The target is the coenzyme PQQ synthesis D family protein from Clostridium argentinense.

Target sequence: MISKEICWSYTNTGINIIDNKNNKTIVLDKNGAMIFDLLSKKYDIDNIIINLVNQFGKEFETQIKKDVHSFIQDMRHLEILV

Starting nanobody, numbered sequentially rather than by an antibody scheme: QVQLQESGGGLVQAGDSLRLSCTTSGSTFSIVAMGWFRQAPGEEREFGASINWVGRTYYADSVKGRFTISRDNAKNTVYLQMNSLKAEDTAVYYCAAKPSRFIRGGSSPTYWGQGTQVTVSS

The two are predicted to dock like this:
């Protein structure tokens, strides 16, 4: 799922993603970093959603689903996810 | 924070070619994809073509093989080459830029240009 061309490092406030093939570095915000961290640990989409709902509460489930799917789409546009 | 300016629209004959340009200004580091949409009078805006940050392209079936999207990152410009134009291609063409709210500093909905009219007479 995560491209083999991608490296990342953790910061106090997020994750730096380094794409050496395309000479691009991006900085994920806190929400993006939480989703990416679970992806890096091989969670699938459903388990990411379950994990975040358990963490933040069931009342946020609809927004969490939207955010996870939107994050995946954005990272595929950047080809961080393949 | 991002402004999009389309150019290159106009009136042409069926079978002609036309190239649209979209220049981006402002802070673009969070933009993950750019594209072209079109809207005929009384219709919903429809997807035409897009290009992601690394240059991979995507096309609606109605334009595949006739339209080509490309990007010049040095000029912050995306192009739509439209060949073999048909009357049904008549529409206002809108440039779009999709930011990611998950990249620091990128927290906006999709940016849209004001549109450029393309009219294809038969």
């Amino acid at each position: 799922m995560i491209s083999k061309e991608i490296c990342w490092s953790y910061t106090n406030t997020g994750i730096n993603i380094i794409d050496n093939k395309n000479n691009k570095t991006i900085v994920l915000d806190k929400n993006g970093a939480m989703i990416f961290d679970l992806l890096s640990k091989k969670y699938d989409i459903d388990n990411i959603i379950i994990n975040l709902v358990n963490q933040f509460g069931k009342e946020f489930e609809t927004q969490i689903k939207k955010d996870v799917h939107s994050f995946i789409q954005d990272m595929r546009h950047l080809e961080i996810l393949v | 924070q991002v402004q999009l300016q389309e150019s290159g629209g106009g009136l042409v004959q069926a079978g002609d070619s036309l190239r649209l340009s979209c220049t981006t200004s402002g802070s673009t580091f969070s933009i993950v994809a750019m594209g072209w949409f079109r809207q005929a009078p009384g219709e919903e805006r429809e997807f035409g073509a897009s290009i992601n940050w690394v240059g991979r392209t995507y096309y609606a079936d109605s334009v595949k093989g006739r339209f080509t999207i490309s990007r010049d990152n040095a000029k912050n410009t995306v192009y739509l080459q439209m060949n073999s134009l048909k009357a049904e291609d008549t529409a206002v063409y809108y440039c779009a830029a999709k930011p990611s709210r998950f990249i620091r500093g990128g927290s906006s909905p999709t940016y849209w240009g004001q549109g450029t009219q393309v009219t294809v007479s038969s």

All structures and effects on binding described here come from computer prediction, not from laboratory measurement.

What does W53M do in the binder's CDR2 loop?

It is predicted to be severely damaging compared with the starting design, which serves as the reference. W53 lies against the target's K24 and L78, whereas the methionine variant cannot be placed on the target with confidence. A flexible chain replaces a broad ring and may cover that patch less well in this setting, though the contacts do not establish the cause.

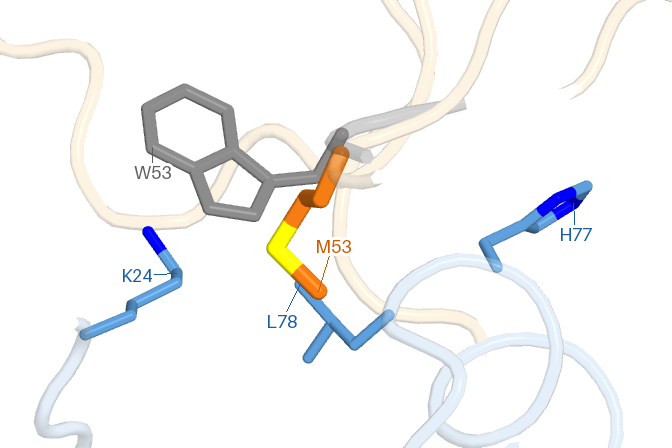
W53M is overlaid on the reference pose near the target's K24, H77 and L78, with the old side chain gray, the new one orange and target residues blue. Dashes in these pictures mark polar contacts in a single prediction; the discussion ignores those that don't recur across predictions.

How does the binder fare with V32K in CDR1 and R101N in CDR3?

This variant is expected to be a much weaker binder. In the reference, V32 rests on the target's H77 and L78, and R101 forms a salt bridge with the target's D67. The variant has no reliable pose. Lysine brings a charge to a snug contact and asparagine removes one from an ion pair, so either edit could be responsible.

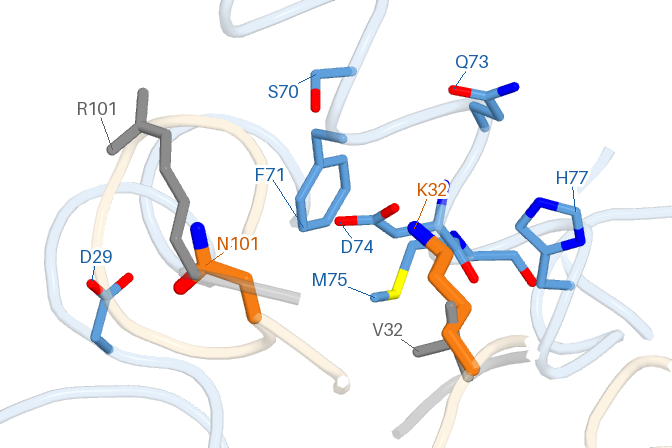
V32K and R101N are overlaid on the reference pose, with target residues including S70, F71, D74 and H77.

What happens with V54Y in CDR2?

The edit is predicted to be damaging. The binder's V54 sits against the target's N22 and E79, and with tyrosine the binding arrangement becomes uncertain. A long aromatic side chain may be hard to fit where a compact one lies between two target loops.

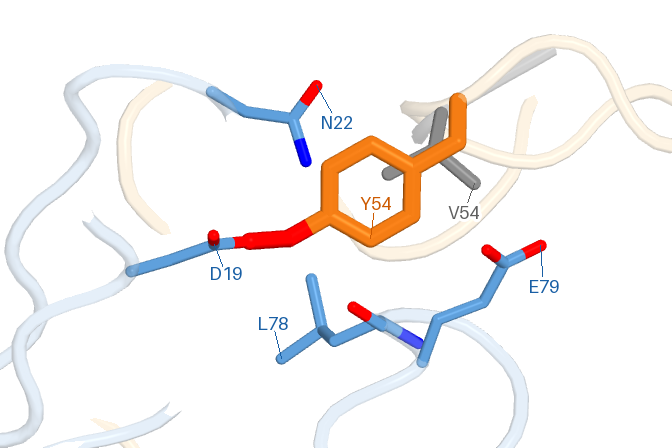
V54Y is shown with the target's D19, N22, L78 and E79.

What is the effect of W53Y?

A much weaker binder is expected. Tyrosine keeps an aromatic ring where W53 meets the target's K24 and L78, yet no dependable complex emerges. Aromatic character alone is apparently not enough at this position. Both edits at 53 are set aside.

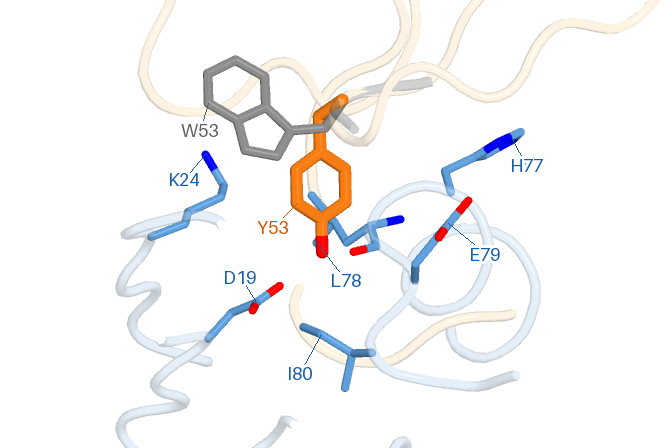
W53Y is overlaid on the reference pose near target residues including K24, H77, L78 and E79.

How does K98S in CDR3 compare with the reference?

It is predicted to be highly damaging. The binder's K98 makes a salt bridge with D74 on a target helix, and the serine variant has no trustworthy placement. Serine is short and uncharged, so the likely cost is the loss of that ion pair, even with the binder's S100 still available to hydrogen-bond to the same aspartate.

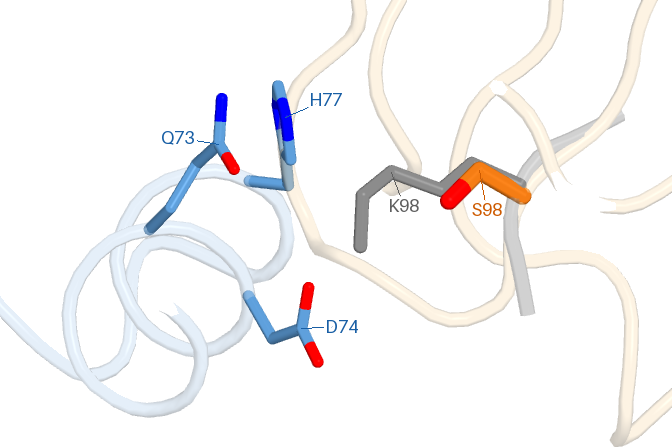
K98S is overlaid on the reference pose beside the target's Q73, D74 and H77.

What comes of pairing W53T in CDR2 with P109E in CDR3?

The pair is predicted to be advantageous, and this design becomes the reference. The smaller T53 keeps the contact with the target's L78 but gives up the one with K24, so a large ring is not essential here. Position 109 has no persistent target contact as either proline or glutamate. The contacts do not explain the gain, and neither edit can be credited alone.

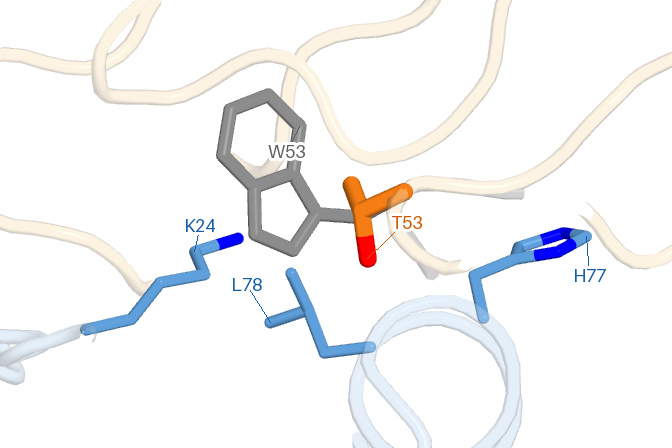
W53T is shown with the target's K24, H77 and L78.

Where does a trial of R104Y in CDR3 lead?

It leads to what is expected to be a far weaker binder. R104 hydrogen-bonds to the target's T13, including its backbone, and lies against the target's V27, with which it also shares a backbone-to-backbone hydrogen bond. With tyrosine, no convincing pose is found. Tyrosine could in principle keep the backbone bond, so the loss probably reflects arginine's reach and its several hydrogen-bond donors.

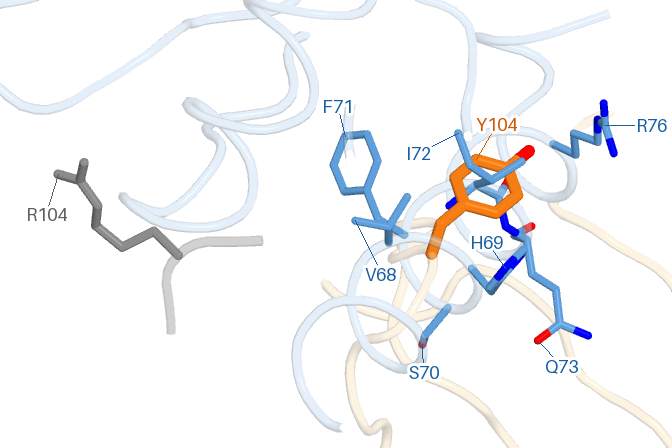
R104Y is overlaid on the reference pose, with target residues including H69, S70, F71 and Q73.

What do A33Q in CDR1 and R101N in CDR3 do together?

They are predicted to be very damaging. The reference has A33 against the target's H77 and R101 paired with the target's D67, while the variant's position is unresolved. R101N has now appeared in two badly affected variants, which casts suspicion on the lost salt bridge. It has a partner edit both times, however, and the polar glutamine could also be at fault.

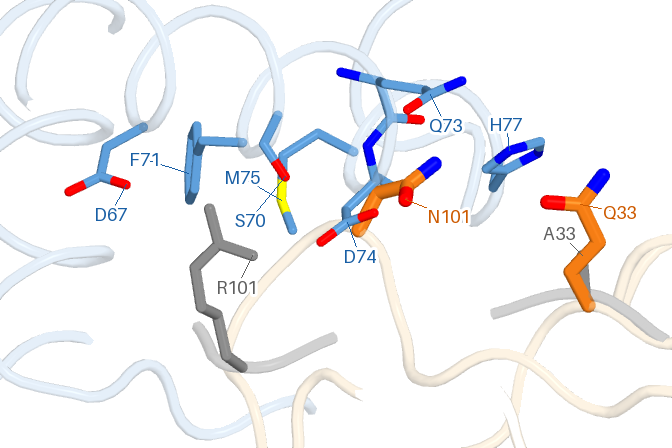
A33Q and R101N are overlaid on the reference pose, with target residues including D67, D74 and H77.

How does the design respond to T53Q in CDR2 with I103W in CDR3?

The result is expected to be a much weaker binder. Beforehand, T53 touches the target's L78 and I103 sits on I26 in a target strand. Afterwards, the complex cannot be modelled with confidence. Tryptophan may be too bulky beside that strand, but its effect cannot be separated from that of the glutamine.

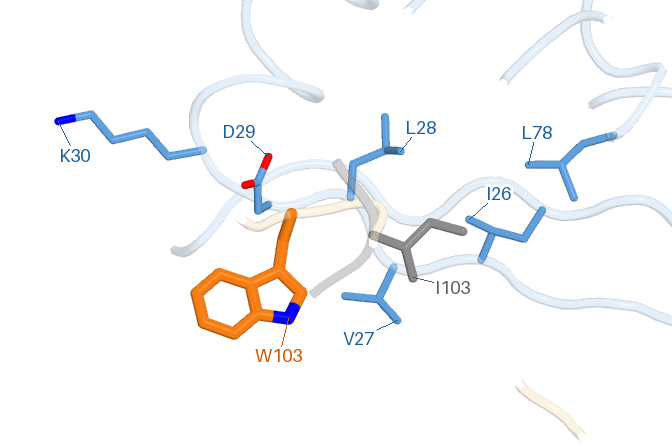
I103W is overlaid on the reference pose near target residues including I26, V27, L28 and D29.

What does A33L do in CDR1?

This edit is predicted to be advantageous and is carried forward in the new reference. Like the alanine, L33 contacts the target's H77, and its larger nonpolar side chain plausibly covers more of the histidine ring. The gain comes even though the binder's R104 loses its hydrogen bond to the backbone of the target's T13.

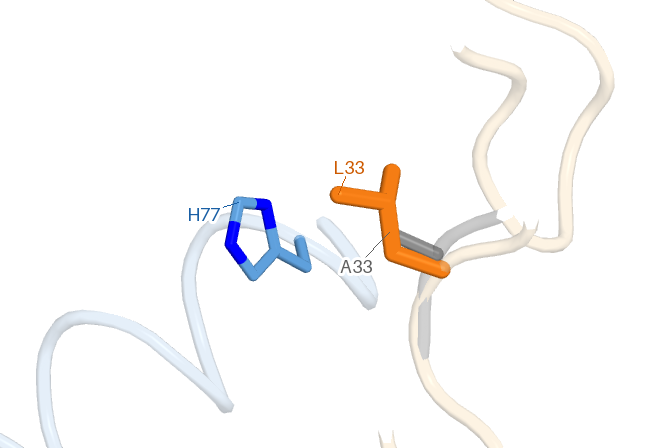
A33L is shown with the target's H77.

What follows from T53M in CDR2?

It is predicted to be tolerated, with essentially no change, so the reference keeps T53. Both side chains contact the target's L78. Methionine at 53 fared very badly in the starting design, but the binder now also carries L33 and E109. The effect of this position therefore seems to depend on the rest of the binder.

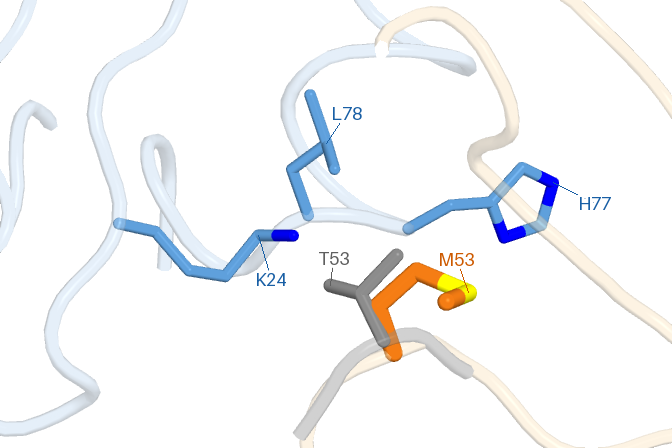
T53M is shown with the target's K24, H77 and L78.

How does L33G in CDR1 turn out?

A far weaker binder is expected. Glycine removes the side chain that rests on the target's H77, and the pose is no longer well defined. Alanine supports a complex here and leucine improves the prediction, which suggests that nonpolar cover of the histidine matters. Glycine may also loosen the binder's backbone.

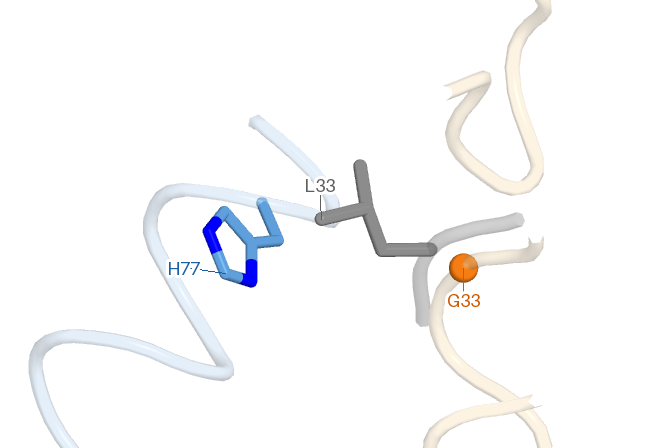
L33G is shown with the target's H77.

What is the outcome of I103P in CDR3?

The prediction is that it is severely damaging. I103 lies on the target's I26, and the proline variant finds no reliable position. The flanking binder residues, F102 and R104, make backbone hydrogen bonds to the target's D29 and V27. Proline may distort that stretch as well as giving up isoleucine's hydrophobic fit.

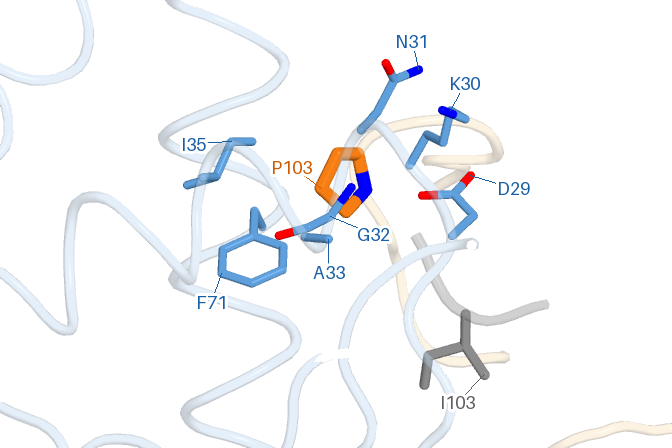
I103P is overlaid on the reference pose, with target residues including D29, N31, G32 and F71.

What about a trial combining V32S in CDR1 with R104Y in CDR3?

The combination is expected to make a much weaker binder. In the reference, V32 contacts the target's H77 and L78, and R104 engages the target's T13 and V27. No credible arrangement is obtained for the variant. R104Y was already very costly alone, so this trial says little about serine at 32.

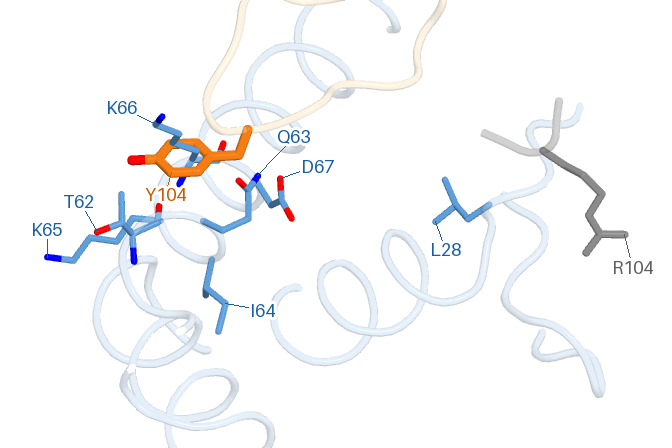
R104Y is overlaid on the reference pose, with target residues including L28, K65, K66 and D67.

What does N52S change in CDR2?

It is predicted to be advantageous, and the variant takes over as the reference. S52 keeps asparagine's contact with the target's H77 and the hydrogen bond to its backbone, but drops the hydrogen bond to the target's E79.

The neighbouring binder residues rearrange. R56 trades its salt bridge with E79 for a hydrogen bond to the backbone of the target's R76, Y58 gains a hydrogen bond to H77, and V54 replaces T53 against the target's L78. The shorter serine may let the loop settle more closely around the end of the target helix.

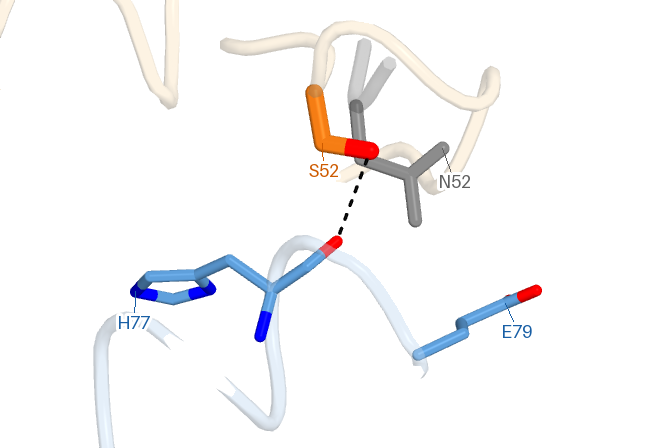
N52S is shown with the target's H77 and E79.

How does I103S in CDR3 fare?

It is predicted to be heavily damaging and is not kept. Where I103 rests on the target's I26, serine only grazes the target's V27 and D29. The binder's F29 also loses its contact with V27. A small polar side chain probably leaves the hydrophobic I26 uncovered, and together with the proline result this points to a need for a well-fitting nonpolar one.

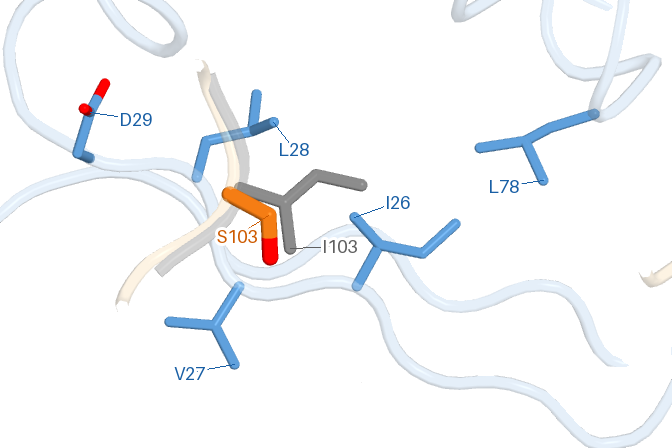
I103S is shown with target residues including I26, V27, L28 and D29.

Which design is best overall?

It is the one carrying A33L, N52S, W53T and P109E. It is expected to be a much stronger binder than the starting design, and its interface is modelled with confidence.

Final sequence: QVQLQESGGGLVQAGDSLRLSCTTSGSTFSIVLMGWFRQAPGEEREFGASISTVGRTYYADSVKGRFTISRDNAKNTVYLQMNSLKAEDTAVYYCAAKPSRFIRGGSSETYWGQGTQVTVSS

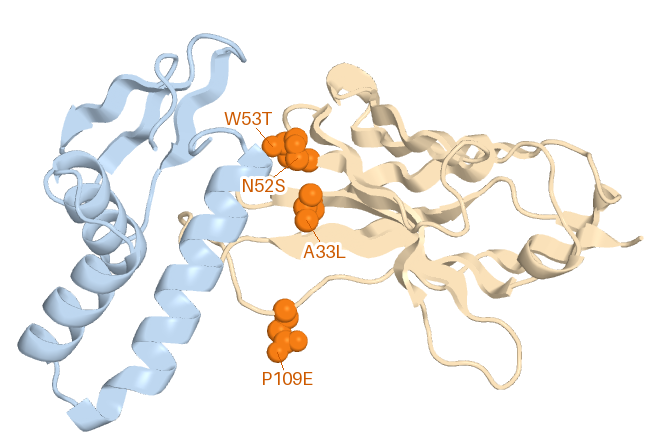
The whole final complex is shown with the target pale blue, the binder pale orange and the side chains that differ from the start as orange spheres.

What does this target want from a binder?

The predictions favor a CDR3 that pairs its backbone with the target's V27 and D29, with a branched hydrophobic residue at binder position 103 on the target's I26 and arginine at 104 reaching T13. They also favor positive charge facing the helix aspartates: K98 for the target's D74 and, less certainly, R101 for D67. The binder's F102 nestles among the target's N31, G32, D67, S70 and F71, and S100 hydrogen-bonds to D74, although neither is varied in these trials.

Around the target's H77 and L78, the predictions favor nonpolar leucine at binder position 33, a small hydrogen-bonding serine at 52 and compact valine at 54. V32 also sits here but is never edited alone. Position 53 depends on context, and the binder's polar contacts with the target's E79 appear dispensable.

The edits the predictions advise against are glycine at 33, tyrosine at 54 or 104, serine at 98, and proline or serine at 103.